# Reshaping a nanobody interface on a Streptomyces DUF6247 protein

The target, a DUF6247 family protein from Streptomyces (possibly one domain of it): MVAHAAGSDSAVPSMPERTPKAMRAAIAEDAPHLLSDFDAHWKRAIGDTYDVGPVSAFLARWWCEFGIARDPELDAHVTELQHRAAEATDIAEAKALLDEVAKIRYSMRDLEPGE

The starting nanobody, numbered sequentially along its chain like the target: EVQLVESGGGLVQPGGSLRLSCAASGRTVLIKAMGWFRQAPGQEREFVALIRWYVGITDYSDSAKGRFTISRDNAKNTVYLQMNSLKPEDTGVYFCAARFKRRRGFDYWGQGTQVTVSS

Predicted starting complex, target first:
Amino acid sequence: MVAHAAGSDSAVPSMPERTPKAMRAAIAEDAPHLLSDFDAHWKRAIGDTYDVGPVSAFLARWWCEFGIARDPELDAHVTELQHRAAEATDIAEAKALLDEVAKIRYSMRDLEPGE
Amino acid sequence: EVQLVESGGGLVQPGGSLRLSCAASGRTVLIKAMGWFRQAPGQEREFVALIRWYVGITDYSDSAKGRFTISRDNAKNTVYLQMNSLKPEDTGVYFCAARFKRRRGFDYWGQGTQVTVSS
């Protein structure tokens, strides 16, 4: 059995193809805590309505959520920034922290399948 | 897709200090860690320091411990190396490196900045 070396991290899972099936498989495998909300959102927005119109927006949201959640160090960082913003007494500092979170979330859109 | 540009090198006397900077640009969303390596003439490139990008956990070579400090500014996509108590054996070209996919090693490298420690 090969021991995990110090300073060596597991590779961050790759982004899936941009389809509901591939997204669900990736979430189930690599960010399972999101799966219940993912399925509930699908059901309300697409499944129960028989309307595929919202699929693009659905995928865009879950792409960004998975991009963060698949990477535990990034997820922890985003969580820390949000916590500090909620506790900040200086409005300018709170805004700067939330702006940083927004930039990170927006940057997830730049990820491509396989990255 | 990621470019790394080092700065802050120069000539310094033994016992002195220098602060190196490395600015990353391009598809920086992929960066998971950044680090510094150095190479003296006629020698192989050697590890100096690494910082994990988001959590800030650091690792240092034995020669750097206690004298050098790696830090980062996520908002500016920049990593720094504060080098104190410099010795002639610290002389070399210092390279910035970025890891984004490998479990070990680095995917992108800068062109280097010269550090010379001489009386």
């Amino acid at each position: 059995m090969v021991a995990h070396a110090a300073g060596s991290d597991s590779a961050v899972p790759s982004m899936p193809e941009r389809t509901p099936k591939a997204m669900r498989a990736a979430i189930a495998e690599d960010a399972p805590h999101l799966l219940s909300d993912f399925d509930a959102h699908w059901k309300r927005a697409i499944g129960d309505t028989y309307d595929v119109g919202p699929v693009s927006a659905f995928l865009a949201r879950w792409w960004c959520e998975f991009g963060i959640a698949r990477d535990p160090e990034l997820d922890a960082h985003v969580t820390e920034l949000q916590h500090r913003a909620a506790e900040a007494t200086d409005i300018a500092e709170a805004k700067a922290l939330l702006d940083e979170v927004a930039k990170i979330r927006y940057s997830m859109r730049d990820l491509e399948p396989g990255e | 897709e990621v470019q790394l540009v080092e700065s802050g090198g120069g000539l310094v006397q033994p016992g002195g200090s220098l602060r190196l900077s490395c600015a990353a640009s391009g598809r920086t969303v992929l960066i998971k860690a950044m680090g510094w390596f150095r190479q003296a003439p006629g020698q192989e490139r050697e590890f100096v320091a690494l910082i994990r990008w988001y959590v800030g956990i650091t690792d240092y070579s034995d020669s750097a411990k206690g004298r050098f400090t790696i830090s980062r500014d996520n908002a500016k996509n920049t990593v720094y190396l504060q080098m104190n108590s410099l010795k002639p054996e610290d002389t070399g070209v210092y390279f910035c490196a970025a890891r984004f996919k490998r479990r070990r090693g680095f995917d992108y490298w800068g062109q280097g900045t010269q550090v010379t420690v001489s009386s």

The site combines a helical face of the target, including Glu73, Leu74, His77, Ser107 and Asp110, with loops near both ends of its chain. The nanobody reaches Ser107 through Glu115 with CDR1, the patch around Glu73 with CDR2, and Gly114 with CDR3. All structures and binding changes here come from computer predictions, with nothing measured. Each round modifies the baseline, the best design so far.

## CDR1 and CDR2 on the helices

Round 1 makes the CDR1 substitution Leu30Phe, and the result is a better predicted binder. The leucine lay against the target's charged Glu115, whereas the phenylalanine rests on Ser107, Met108 and Leu111, a largely nonpolar patch that probably suits an aromatic ring. The binder also shifts, moving its Lys32 away from the like charge of the target's Arg70. Phe30 joins the baseline.

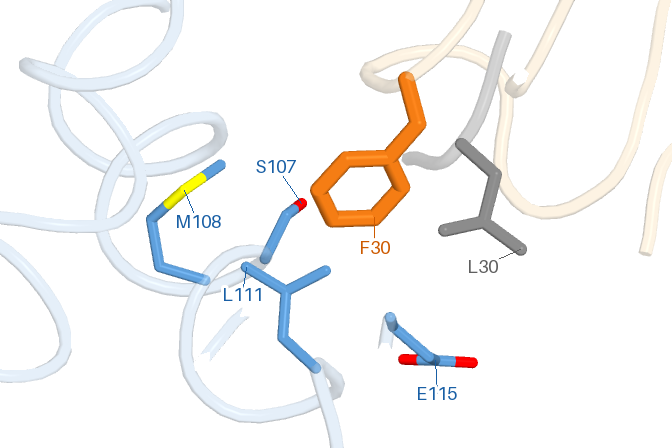
Leu30Phe, with the old side chain in gray, the new one in orange and target residues Ser107, Met108, Leu111 and Glu115 in blue. Here and below, any dashes link polar atoms that lie close in one sampled model; only those that persist from model to model count as bonds in the text.

Round 2 combines Arg27Pro, Tyr54Asn and Arg103Phe, for a large predicted loss. In the baseline, Arg27 forms a salt bridge with the target's Glu115 and a hydrogen bond to the backbone of Asp110. Tyr54 covers target residues Glu73, Leu74 and His77, and Arg103 bonds backbone to backbone with Asp9. The variant has no reliable placement, and this round cannot separate the three effects.

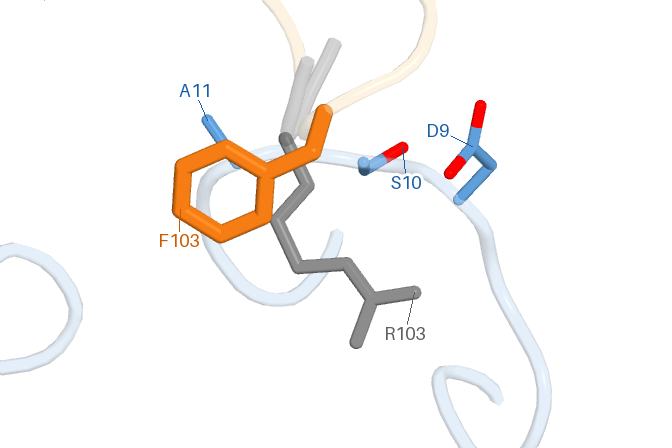
Arg103Phe near target Asp9, Ser10 and Ala11, with the variant overlaid on the baseline pose.

In round 3, Val55Lys gives a much poorer predicted binder. This CDR2 valine sits against the target's Glu73, so a lysine might seem a natural partner, yet it finds no lasting contact. Arg27 also loses its bond to the target's Asp110, and Phe30 leaves Ser107. A compact nonpolar side chain apparently serves better here than a flexible charged one.

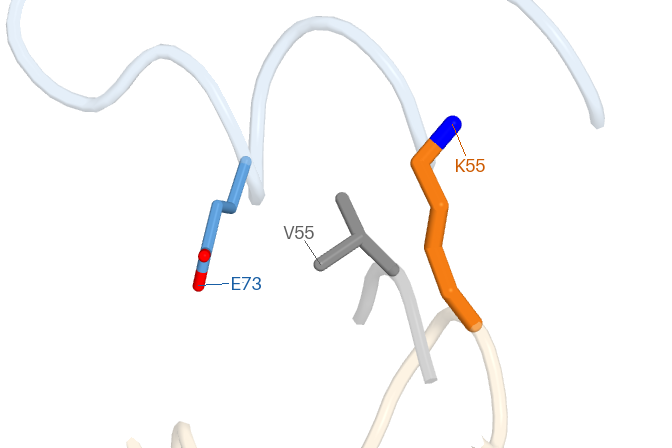
Val55Lys beside target Glu73.

Round 4 pairs Tyr54Pro with Arg102Asp and brings a steep predicted loss, with no dependable pose. Proline removes the ring lying on the target's helix and constrains the CDR2 backbone. Arg102 only grazed the target's Asp9 through Ala11, but an aspartate there could repel Asp9. Either change might be responsible.

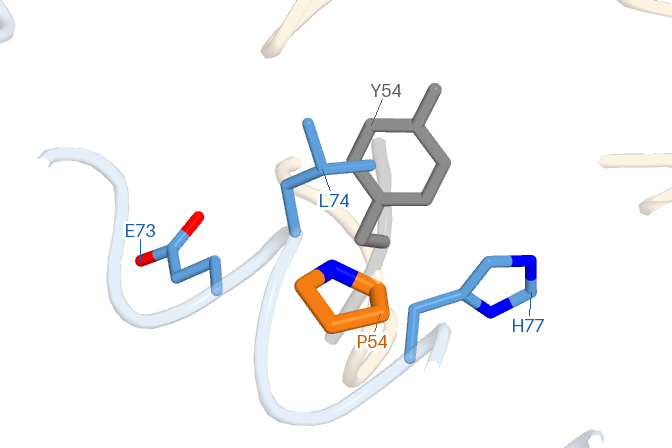
Tyr54Pro at target Glu73, Leu74 and His77, with the variant overlaid on the baseline pose.

Phe30Trp, in round 5, makes a far poorer predicted binder. Tryptophan still meets the target's Met108 and Leu111, but it gives up Ser107 and the pose moves. The larger ring may not fit where phenylalanine does.

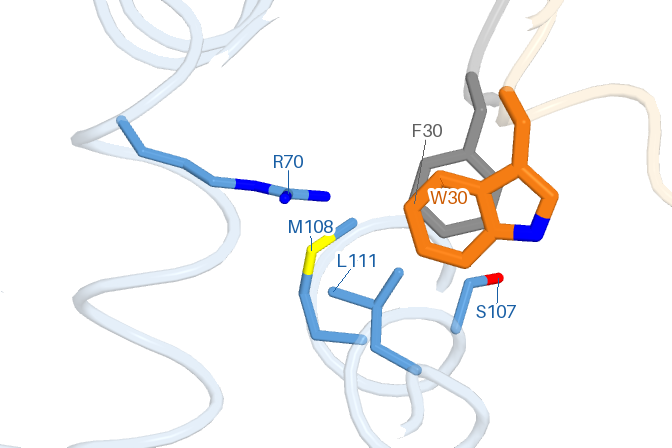
Phe30Trp among target Arg70, Ser107, Met108 and Leu111.

Round 6 tries Phe30Leu with Lys101Ser, and the outcome is a predicted loss. Leucine only brushes the target's Leu111 and Glu115, while position 101 trades a backbone hydrogen bond with Ala11 for contact with Val12. In the shifted pose, Tyr54 gains a backbone hydrogen bond with the target's His77, and Arg99 a salt bridge with Asp9. Round 1 suggests that losing the ring outweighs these gains, though the serine's share is unknown.

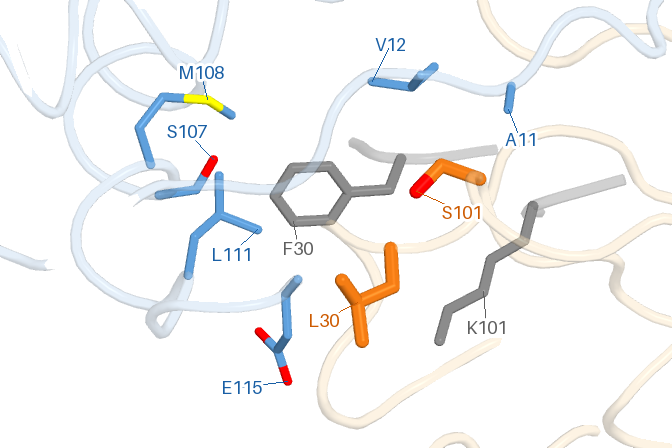
Phe30Leu and Lys101Ser with target Ala11, Val12, Ser107, Met108, Leu111 and Glu115.

Round 7 tests Tyr54Asp alone, and predicted binding falls sharply. No trustworthy pose emerges. Aspartate is probably too short to cover the target's Leu74 and His77, and it would put a negative charge beside Glu73.

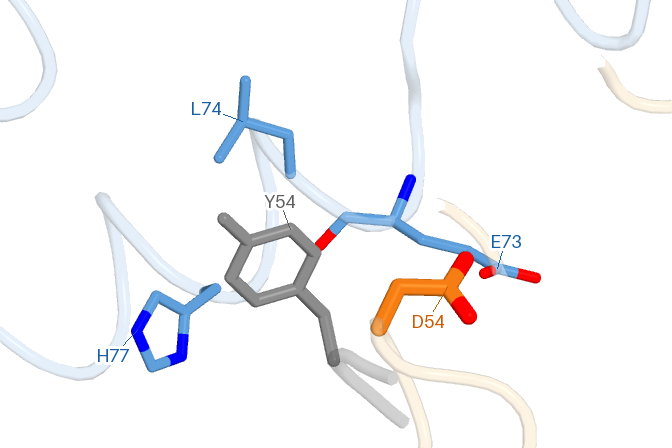
Tyr54Asp at target Glu73, Leu74 and His77, with the variant overlaid on the baseline pose.

Arg27Asn, Tyr54Ala and Arg103Leu together make round 8 a large predicted loss. The variant cannot be placed with confidence. It lacks both the charge that paired with the target's Glu115 and the ring that covered Leu74. The effect at position 103 is harder to judge, since its bond to the target's Asp9 used the backbone.

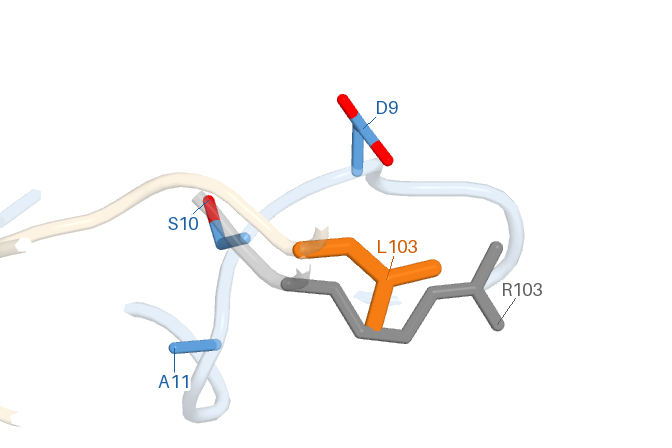
Arg103Leu near target Asp9, Ser10 and Ala11, with the variant overlaid on the baseline pose.

Round 9 isolates Tyr54Asn, which is a much poorer predicted binder, again without a reliable pose. This substitution alone could therefore account for round 2. Because asparagine is neutral, charge cannot be the whole problem at position 54, and the common factor appears to be the missing aromatic surface.

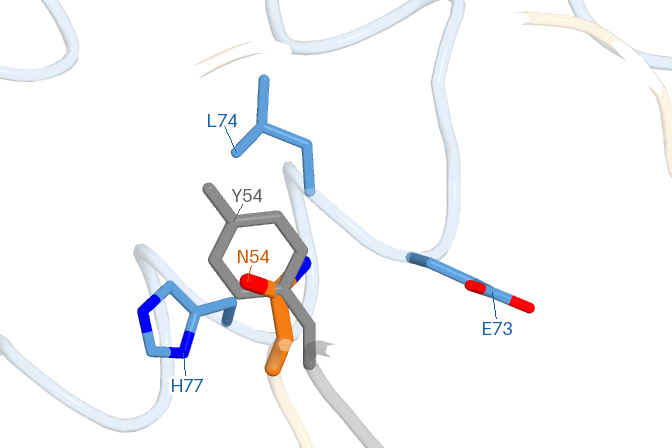
Tyr54Asn beside target Glu73, Leu74 and His77.

## The charged contacts of CDR1

In round 10, Lys32Asn causes a large predicted loss. The lysine formed a salt bridge with the target's Asp71, while the shorter, neutral asparagine hardly reaches Ser10 and Glu73. The binder shifts, and its Lys101 now touches the target's Val12 and pairs with Asp71. Evidently, supplying that charge from another loop does not compensate.

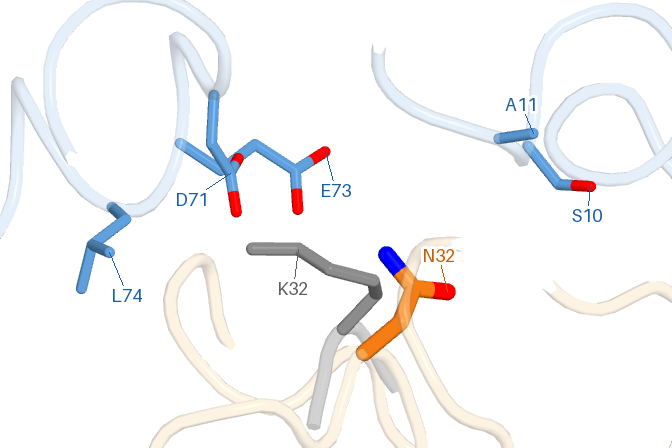
Lys32Asn with target Ser10, Ala11, Asp71, Glu73 and Leu74.

Round 11 introduces Arg27Phe, Phe30Tyr and Arg103Tyr, yielding a far poorer predicted binder whose placement is uncertain. Phenylalanine cannot reproduce Arg27's salt bridge, and Tyr30 would bring a hydroxyl toward the target's nonpolar Met108 and Leu111. Both are plausible costs, but neither can be separated from the change at 103.

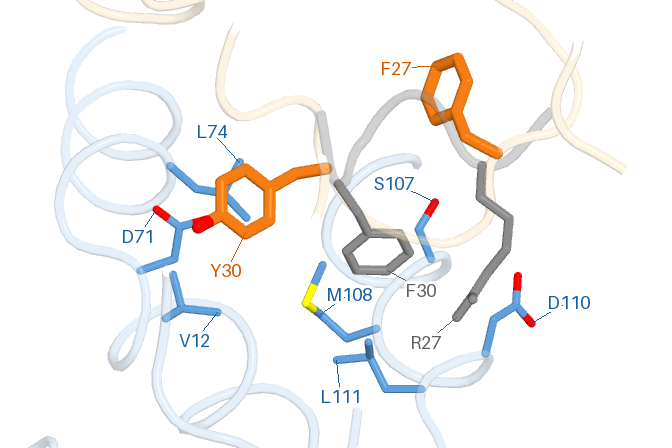
Phe30Tyr and Arg27Phe near target Asp71, Met108, Asp110 and Leu111, with the variant overlaid on the baseline pose.

Round 12 couples Arg27Asn with Arg102Tyr, for a predicted loss. Tyr102 makes more contact than the arginine did, lying against the target's Val12, Arg70 and Asp71 and hydrogen bonding to Asp71. However, Asn27 merely skims the target's Asp110 and has no salt bridge, and Tyr54 slips off Glu73 as the pose changes. The new contacts seem not to repay those lost.

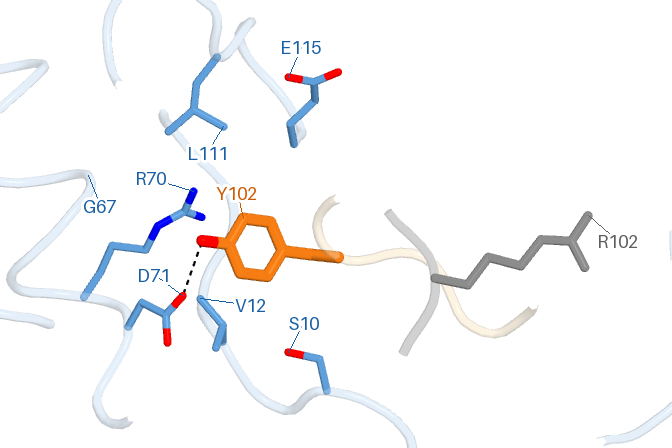
Arg102Tyr near target Val12, Arg70 and Asp71, with the old binder overlaid on the new pose.

With Arg27Tyr alone, round 13 shows a heavy predicted loss. Tyrosine rests on the target's Asp110 but makes neither of arginine's polar interactions. The binder settles differently, with Leu50 on the target's Ala6 and Arg102 on Val12 and Ser14. This acidic end of the target appears to need a long, positive side chain.

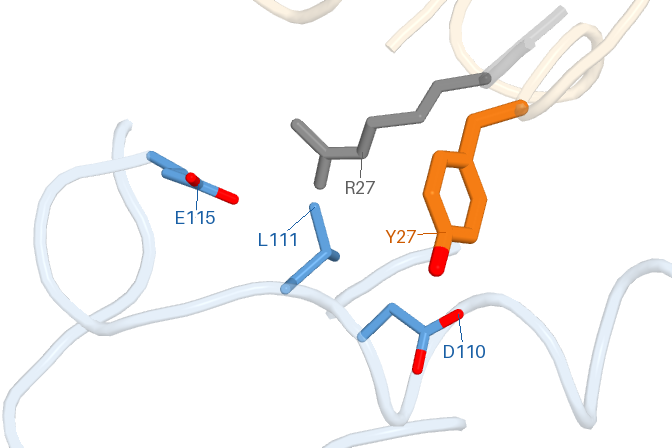
Arg27Tyr beside target Asp110, Leu111 and Glu115.

## CDR3 and the target's N-terminal stretch

Round 14 combines Val55Ile and Lys101Val, producing a better predicted binder. Isoleucine keeps the contact with the target's Glu73, and Val101 exchanges the backbone bond with Ala11 for nonpolar packing on Val12. In the adjusted pose, Lys32 gains a salt bridge to the target's Glu73, while Arg102 lies against Val12 and hydrogen bonds to its backbone. Neither substitution can claim the credit alone, and both enter the baseline.

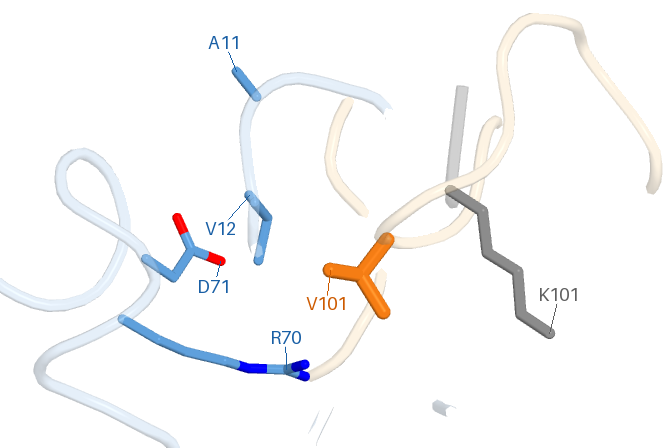
Lys101Val with target Ala11, Val12, Arg70 and Asp71.

Round 15 applies Phe30Asp, Asp59Leu and Arg104Tyr, and the predicted loss is large, with no credible pose. Asp59 had no stable contact, and Arg104 only grazed the target's Ala5 and Gly7. Putting a charge against the target's Met108 and Leu111 at position 30 is the likeliest cause, though it is not tested separately.

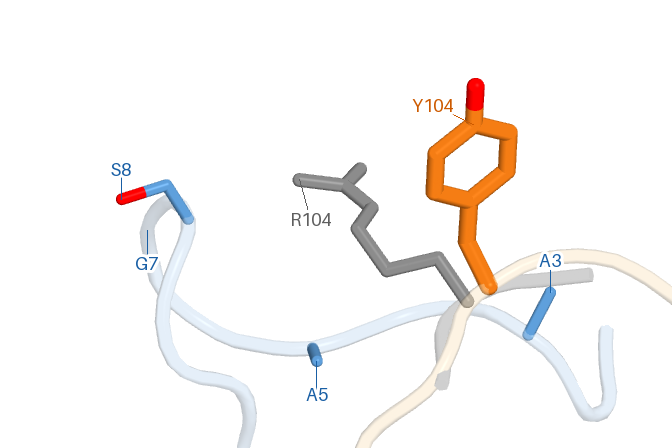
Arg104Tyr near target Ala3, Ala5, Gly7 and Ser8, with the variant overlaid on the baseline pose.

Gly105Asp, in round 16, leaves predicted binding essentially unchanged. The glycine had no regular partner, and the aspartate just brushes the target's Val2. Lys32 adds packing on the target's Asp71 and Phe47 on His4, without evident benefit. The baseline stays as it is.

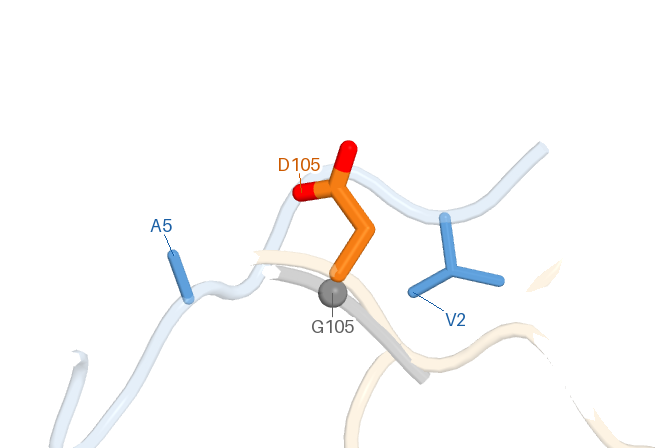
Gly105Asp near target Val2 and Ala5.

Round 17 joins Ala33Thr, Phe100Leu and Gly105Asp, for a predicted gain. None of these positions holds a lasting contact with the target before or after, although the binder's framework residue Asn74 now meets the target's His77. The contacts do not really explain the gain. Since Gly105Asp alone was neutral, the other substitutions or the combination may help position the loops. All three are carried forward.

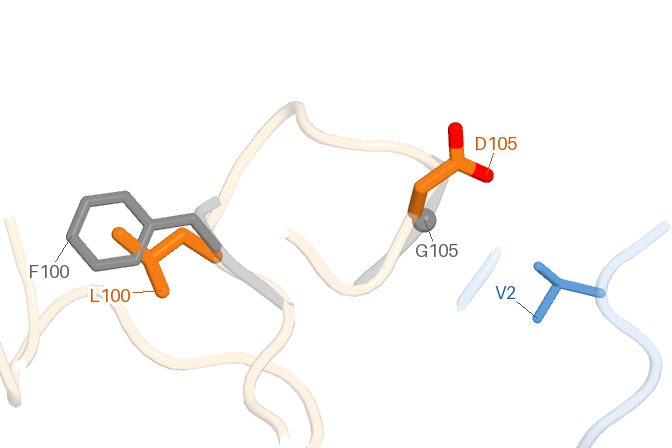
Gly105Asp and Phe100Leu, with target Val2.

In round 18, Phe30Ile, Tyr54Leu and Arg102Gly make a far poorer predicted binder that has no dependable pose. Both rings on the target's helices give way to smaller aliphatic groups. Glycine also removes an arginine that by now spans the target's Val12, Pro13, Ser14 and Glu115. Relieving its like-charge encounter with the target's Arg70 does not rescue the combination.

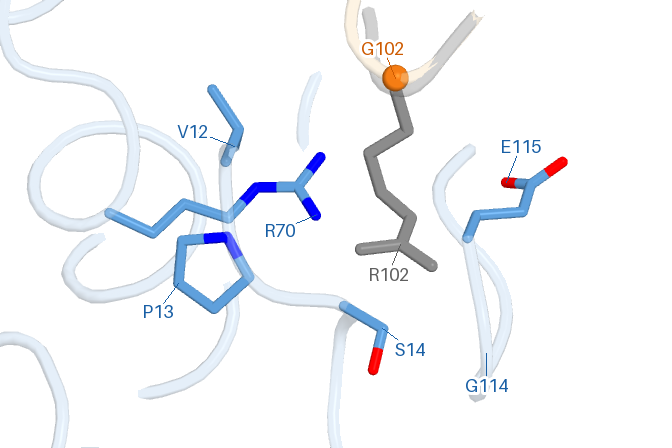
Arg102Gly near target Val12, Pro13, Ser14, Arg70 and Glu115, with the variant overlaid on the baseline pose.

## What this target asks of a binder

The best design comes from round 17 and carries Leu30Phe, Ala33Thr, Val55Ile, Phe100Leu, Lys101Val and Gly105Asp. It is a far better predicted binder than the starting nanobody, and its interface is modelled with confidence.

Its sequence: EVQLVESGGGLVQPGGSLRLSCAASGRTVFIKTMGWFRQAPGQEREFVALIRWYIGITDYSDSAKGRFTISRDNAKNTVYLQMNSLKPEDTGVYFCAARLVRRRDFDYWGQGTQVTVSS

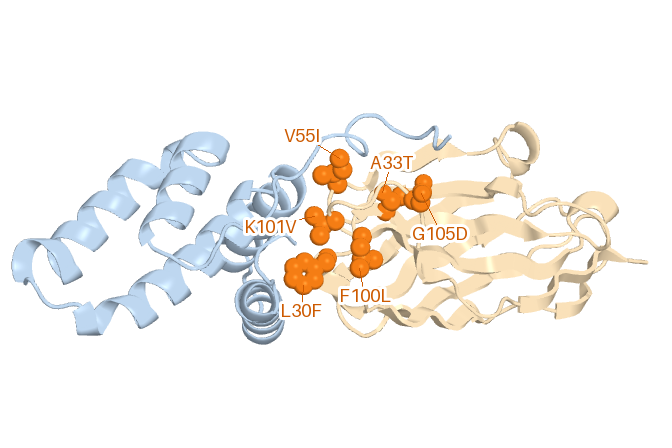
The final complex, with the target in pale blue, the binder in pale orange and side chains that differ from the start as orange spheres.

The predictions favor two aromatic anchors on the binder: Phe30 against the target's Met108 and Leu111, and Tyr54 across Glu73, Leu74 and His77. Around them, they favor long positive side chains facing the target's acids, with Arg27 at Asp110 and Glu115, and Lys32 at Asp71 and Glu73.

The best model also pairs the binder's Arg52 with Glu73 and rests Val29 on the target's Ile104 and Ser107, though neither position is varied. Branched nonpolar residues at 55 and 101 are favored as a pair, with Arg102 lying along the target's loop from Val12 to Ser14.

The predictions argue against shrinking Tyr54, enlarging Phe30 or returning it to leucine, removing the charge at 27 or 32, and placing lysine at 55. New contacts elsewhere repeatedly fail to make up for disturbing these anchors.